The target is the sporulation protein YabP from Bacillota, or possibly one domain of it: MPMQDDKNTVKKVHNIILEDRRSLTVSGVSDVDSFDEQTVMLYTELGELTIRGTDLHMNKLNVETGDVSIEGNISSLSYQDEVPRGSGGFMGRLFR

The starting binder is a nanobody: EVQLAESGGGLVEPGGSLRLSCAASGRIKSVLVMGWGRQAPGKQRELVATIGRRGRTNYVDSVKGRFTISRDNAKNTVYLQMNSLKPEDTAVYYCNALTETYEGLAELSWGQGTQVTVSS

Predicted starting complex, target first:
């Protein structure tokens, strides 16, 4: 098994591409906090992204590259910039 | 396909405790998020707690300090320890899981639910 240099996963910029309010591609995703058919919460290095809508489905997910594809009826996208009690590696797990 | 098998619901008195568990099985490449939602009579289903594969947890405010979510990655099992139960915690509790398929897709699955009733 070859050794990988994965120091550059951060080079992949965070992009959001929304087509027709039905097809959403998100890059730079580091984790998924929660998912149901009305709300998707994604963790990115730029903040927690909340996507709201109806009939939401995640069509593609590549956890190694951080690429996520979501389809459905999308009504809103919002970021939460607040990091409770300061920011740091471990404290980044304590949101809201 | 993913199956979620829930257990641990029941009837308890206020102040009591229950522990819910839920195991995911089927053709699963990885389990990304596991969690619990609940639906009380006359209300919409709400997420209660989630836990990611790195152990990051989220809770709805009404259960913080009383409920603890944990997971056993080797068993694809999520647990919800519910302490200091109140009548307002009465609901059907549903396990959920966001799983990765071998085809590169993510699927959200819900269990059939287990009744939790808190009454004196």

The site comprises strand residues of the target between Ser30 and Glu48 and from Met58 to Asn62, together with the loop residues Val63 and Glu64. Numbering runs sequentially along each chain rather than by an antibody scheme. Every structure and every change in binding described here is a prediction, not a measurement.

The starting nanobody is the current lead at the outset. It has no reliably modelled position on the target, so its residues have no assignable contacts.

The first variant, R53V, exchanges a long, positive side chain in CDR2 for a short, branched hydrophobic one. It is predicted to perform worse against the target than the current lead. The complex remains uncertain, and no contact explains the loss.

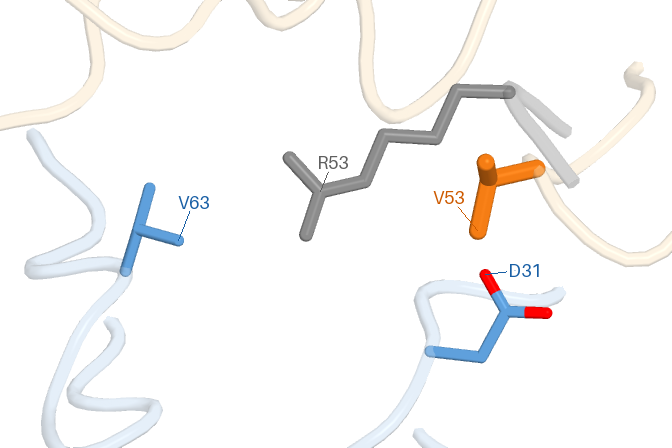
R53V near target Asp31 and Val63, with the old side chain gray, the new one orange and target residues blue, as in all close-ups. Here and below, any dashes link polar atoms that lie close in one sampled model; only those that persist from model to model count as bonds in the text.

V33Q places a longer, polar side chain in CDR1. The prediction is that it makes the nanobody a looser binder than the current lead. No dependable pose emerges, so a preference for a compact, nonpolar residue here is only conjecture.

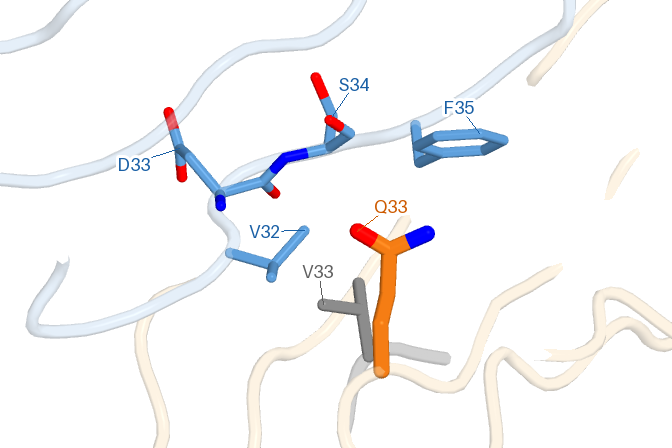
V33Q beside target Val32, Asp33, Ser34 and Phe35.

V33H and T50Y together introduce aromatic rings into CDR1 and CDR2. In simulations of the complex, this variant is predicted to bind less favorably than the current lead. Its position is unresolved, and the pairing conceals each mutation's share.

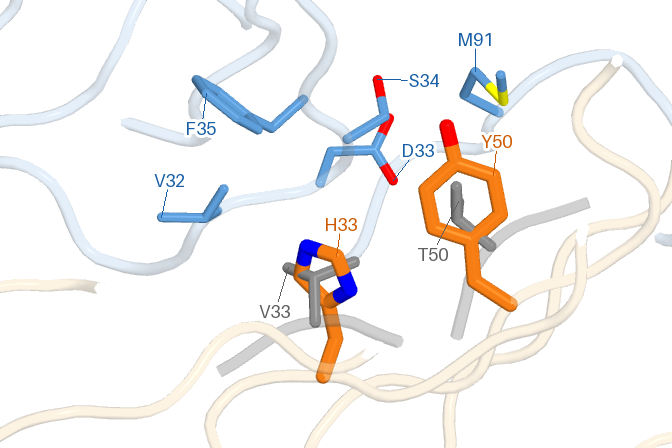
V33H and T50Y with target residues including Val32, Ser34 and Phe35.

L32I moves the branch point of a hydrophobic CDR1 side chain closer to the backbone. Set against the current lead, its predicted binding is about equivalent. The chemistry changes little, and the pose stays undetermined.

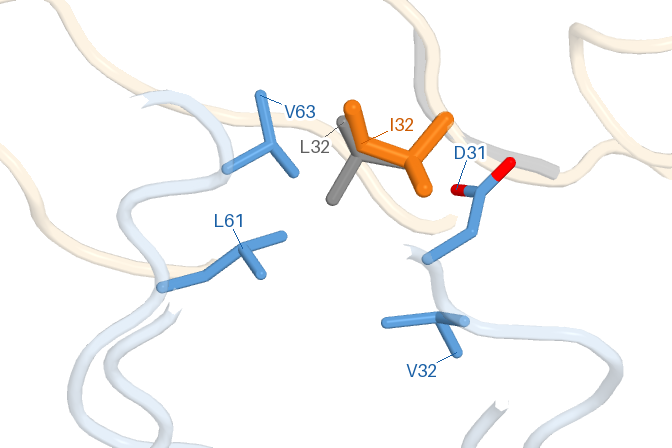
L32I near target Asp31, Val32, Leu61 and Val63.

G55Y replaces a flexible CDR2 glycine with a large aromatic residue. Computed binding after this mutation is much the same as the current lead's, again without a trustworthy placement to interpret.

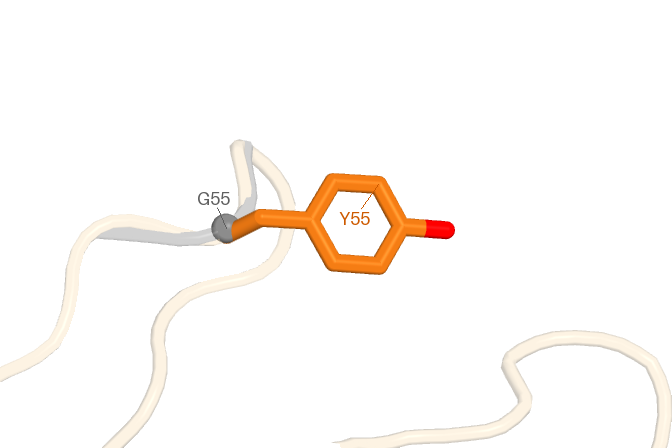
G55Y, with the old binder overlaid on the new pose and no target residue close enough to draw.

L105R puts a positive charge in place of a hydrophobic CDR3 residue. It is expected to render the nanobody neither more nor less potent at binding than the current lead, and the complex is still poorly defined.

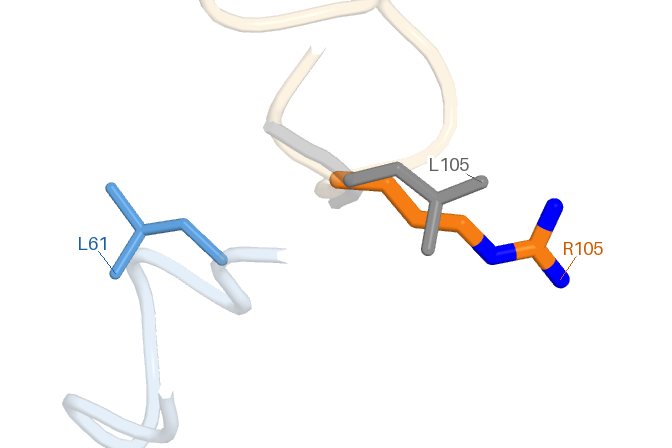
L105R near target Leu61, with the old binder overlaid on the new pose.

V33H is next tried alone in CDR1. This variant is predicted to perform worse than the current lead. There are no reliable contacts to say why, but histidine is unfavorable even without T50Y, whose own effect remains unknown.

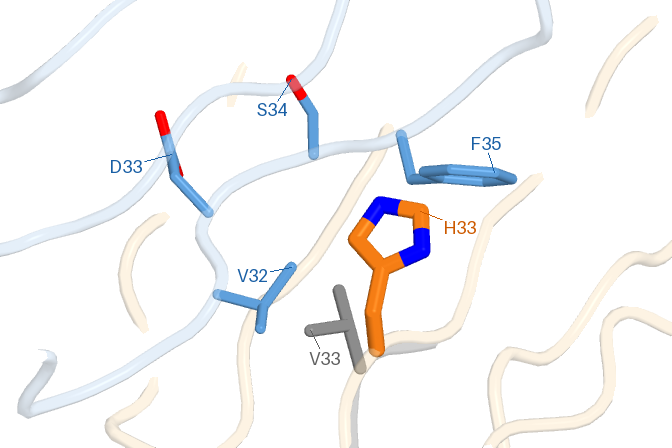
V33H beside target Val32, Asp33, Ser34 and Phe35.

R54N and R56H replace two CDR2 arginines with shorter, largely neutral residues. In the model, the pair likely makes the nanobody neither tighter nor looser than the current lead. With neither design firmly placed, this says little about the arginines' value in a defined interface. None of the mutations so far is retained.

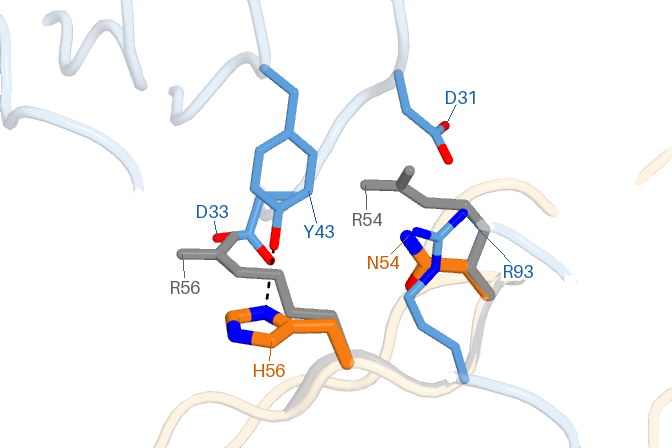
R54N and R56H near target Asp31, Asp33 and Tyr43, with the old binder overlaid on the new pose.

N58R lengthens a polar CDR2 side chain and gives it a positive charge. In simulations, the variant is predicted to bind more favorably, and it becomes the current lead. A credible pose now appears, in which Arg58 hydrogen-bonds to target Ser34 and rests against Met41. Arginine's reach and hydrogen-bond donors probably help settle CDR2 on this acidic strand surface.

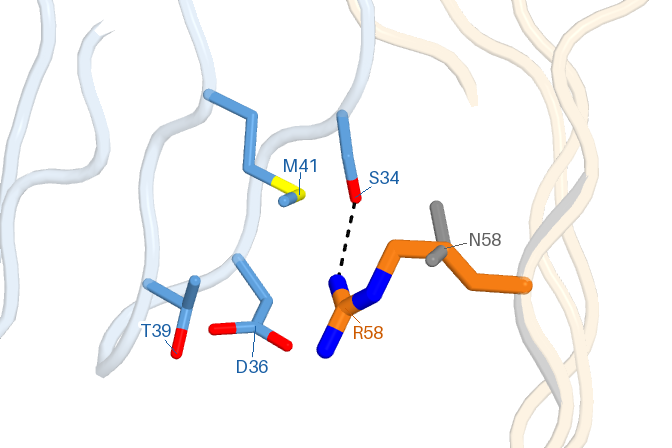
N58R with target Ser34, Asp36, Thr39 and Met41, the old binder overlaid on the new pose.

R54S shortens the CDR2 residue that forms a salt bridge with target Asp31 in this pose. Compared with the current lead, predicted binding is weaker. Ser54 makes no lasting contact and the nanobody shifts: Arg58 gains a salt bridge to target Glu48, but those from Arg53 to Asp31 and from Arg56 to Glu48 disappear. Once the loop is docked, Arg54 seems to help hold its neighbors in register.

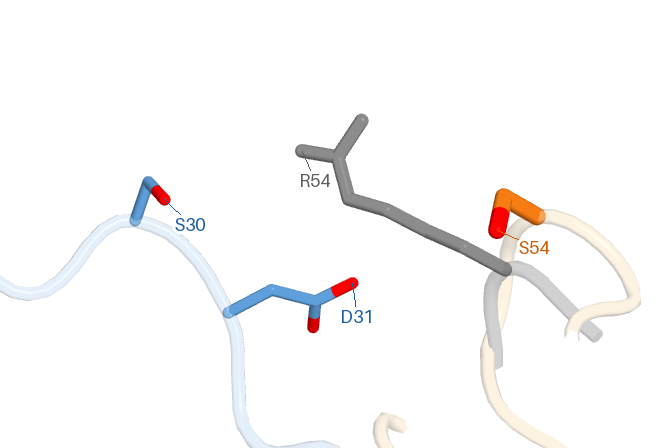
R54S near target Ser30 and Asp31.

R54G and R56I remove both that Asp31 salt bridge and the charge of Arg56, which lies against target Asp33 and pairs with Asp33 and Glu48. Computed binding after these mutations is far weaker than the current lead's. The pose can no longer be assigned, plausibly because the loop has lost much of its charge complementarity, although the two effects cannot be separated.

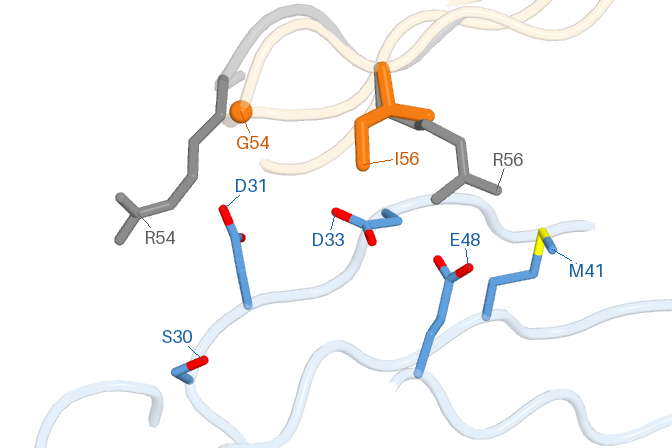
R54G and R56I overlaid on the earlier design's pose, near target Asp31, Asp33 and Glu48.

R53K keeps the positive charge of a CDR2 residue that forms a salt bridge with target Asp31. It is expected to render the nanobody less potent at binding than the current lead. The placement becomes uncertain, suggesting that charge alone is insufficient and that arginine's longer reach or flat guanidinium group matters.

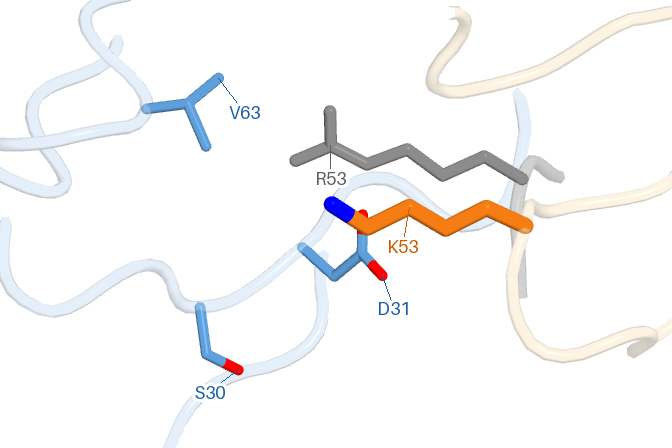
R53K near target Ser30, Asp31 and Val63.

G52R adds a long, charged side chain where a CDR2 glycine only grazes target Asp33. The variant is predicted to perform far worse than the current lead. No reliable pose survives. Despite the nearby acid, there is probably no room for a side chain where the two backbones approach.

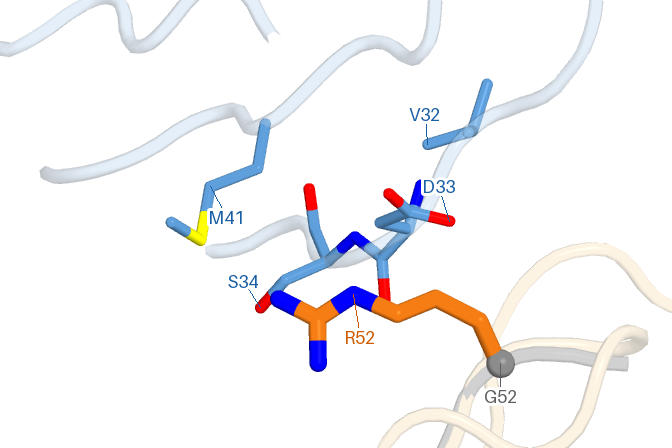
G52R overlaid on the earlier design's pose, beside target Val32, Asp33, Ser34 and Met41.

R53I substitutes a hydrophobic residue for the arginine paired with target Asp31. By prediction, it makes the nanobody a looser binder than the current lead, and the pose is lost. Isoleucine cannot form the salt bridge, and the results with valine and lysine likewise suggest a specific need for arginine.

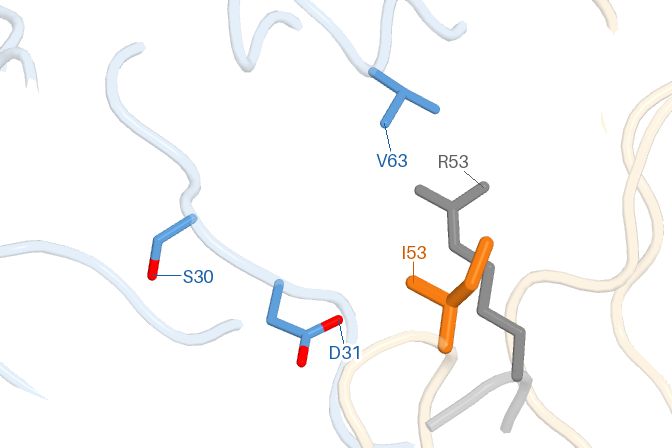
R53I near target Ser30, Asp31 and Val63.

V33I adds one carbon to the CDR1 valine that nestles against target Val32 and Ser34. In the modelled complex, the variant is expected to bind less favorably than the current lead, and it has no dependable placement. Since glutamine and histidine are also larger and also unfavorable, limited space is a likelier common cause than polarity.

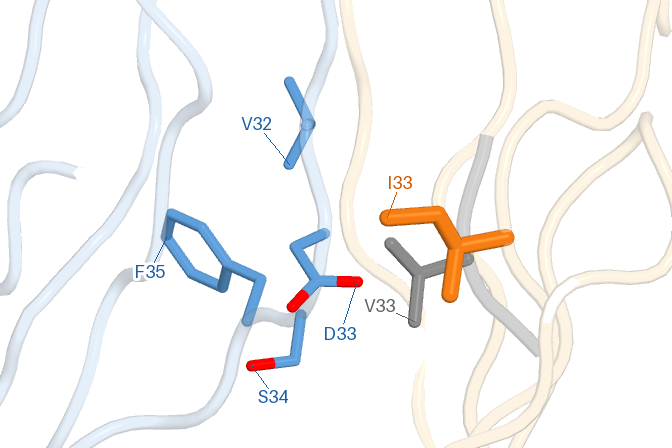
V33I beside target Val32, Asp33, Ser34 and Phe35.

K29G removes a CDR1 lysine that just brushes target Glu64, while R56K shortens the CDR2 residue bridging to Asp33 and Glu48. Against the current lead, predicted binding is far stronger, and both mutations are carried forward. Gly29 has no persistent target contact. Lys56 still lies against Asp33 but keeps only the Glu48 salt bridge, and Arg54 switches from Asp31 to Asp33. Gly52 gains a backbone-to-backbone hydrogen bond with Asp33, and CDR3 Leu98 now packs against target Leu61. Redistributed charge pairs and a more flexible CDR1 may allow a closer fit, but neither mutation can be credited alone.

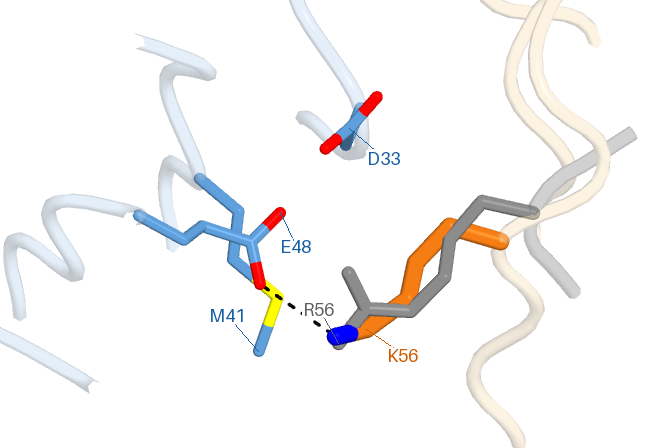
R56K with target Asp33, Met41 and Glu48.

I51V and G52V alter adjacent CDR2 residues: Ile51 makes only glancing contact with target Asp33, whereas Gly52 hydrogen-bonds to its backbone. Computed binding after the pair is far weaker than the current lead's, with no credible pose. Crowding at position 52 would agree with the G52R result, although I51V may also contribute.

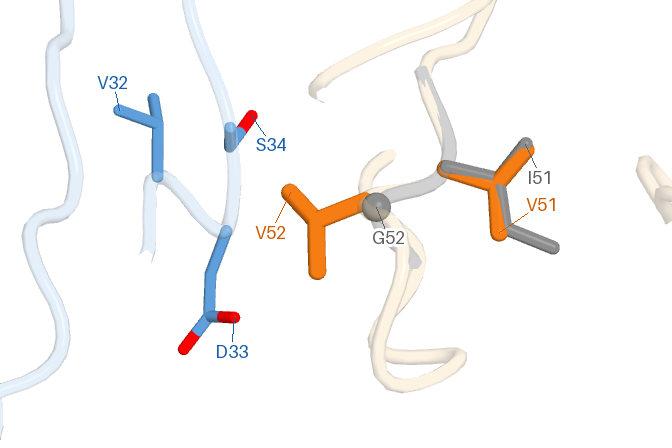
I51V and G52V overlaid on the earlier design's pose, beside target Val32, Asp33 and Ser34.

L108N makes polar a CDR3 residue that lightly contacts target Phe35. It is expected to leave the nanobody about as potent at binding as the current lead, and is not retained. Asn108 packs against Phe35, but the Gly52 hydrogen bond to Asp33 is lost. These changes may offset each other, or position 108 may simply be tolerant.

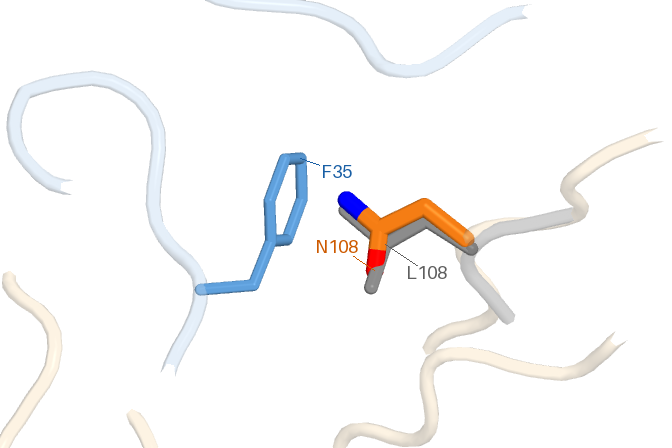
L108N beside target Phe35.

E100Q neutralizes a CDR3 glutamate that packs against target Leu61 and Asn62. The variant is predicted to perform better and becomes the current lead. Gln100 preserves the packing and adds hydrogen bonds to target Glu64 and the backbone of Val63. The amide probably relieves repulsion from Glu64 while supplying a donor that the carboxylate lacks.

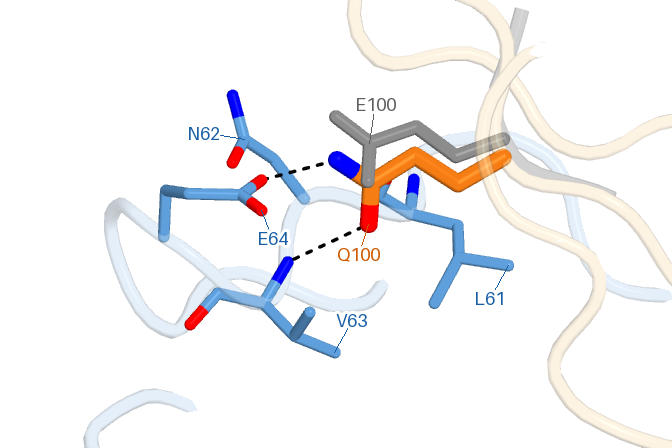
E100Q with target Leu61, Asn62, Val63 and Glu64.

The best design overall thus combines K29G, R56K, N58R and E100Q. It has a confidently modelled interface and is predicted to bind far better than the starting nanobody: EVQLAESGGGLVEPGGSLRLSCAASGRIGSVLVMGWGRQAPGKQRELVATIGRRGKTRYVDSVKGRFTISRDNAKNTVYLQMNSLKPEDTAVYYCNALTQTYEGLAELSWGQGTQVTVSS

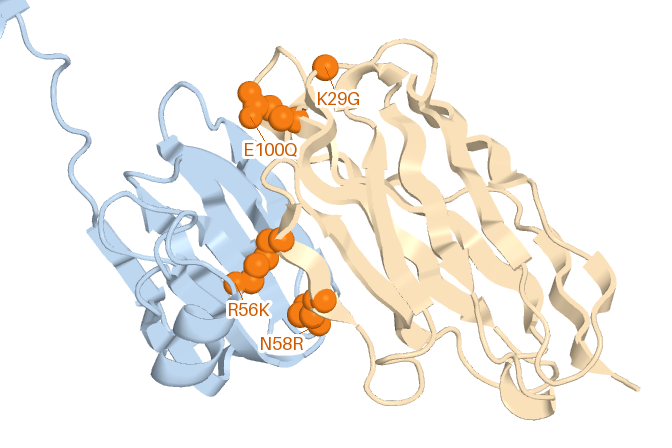
The final complex, with the target pale blue, the binder pale orange and the side chains that differ from the start as orange spheres.

The predictions favor a positively charged CDR2 spread across the target's acidic strands. In the final model, binder Arg53 pairs with Asp31, Arg54 with Asp33, Lys56 with Glu48 and Arg58 with Asp36. Arg58 and Thr50 also hydrogen-bond to target Ser34. The particular side chain matters: lysine does not substitute for arginine at position 53, yet is accommodated at 56 alongside K29G. Position 52 is best left as glycine, which lets the binder's backbone meet that of Asp33.

Beside these charges, the models favor close hydrophobic packing. Binder Val33 fits against target Val32 and Ser34, Leu32 against Val32 and Leu61, and Leu98 against Val32, Phe35, Met58 and Leu61. In CDR3, Gly104 and Ala106 form backbone hydrogen bonds with target Leu61 and Asn59, though neither they nor Leu98 are tested by mutation. Position 100 is better served by a neutral amide than by an acid. What the predictions disfavor is added bulk at binder positions 33 and 52, loss of positive charge from the docked CDR2, and a negative charge facing target Glu64.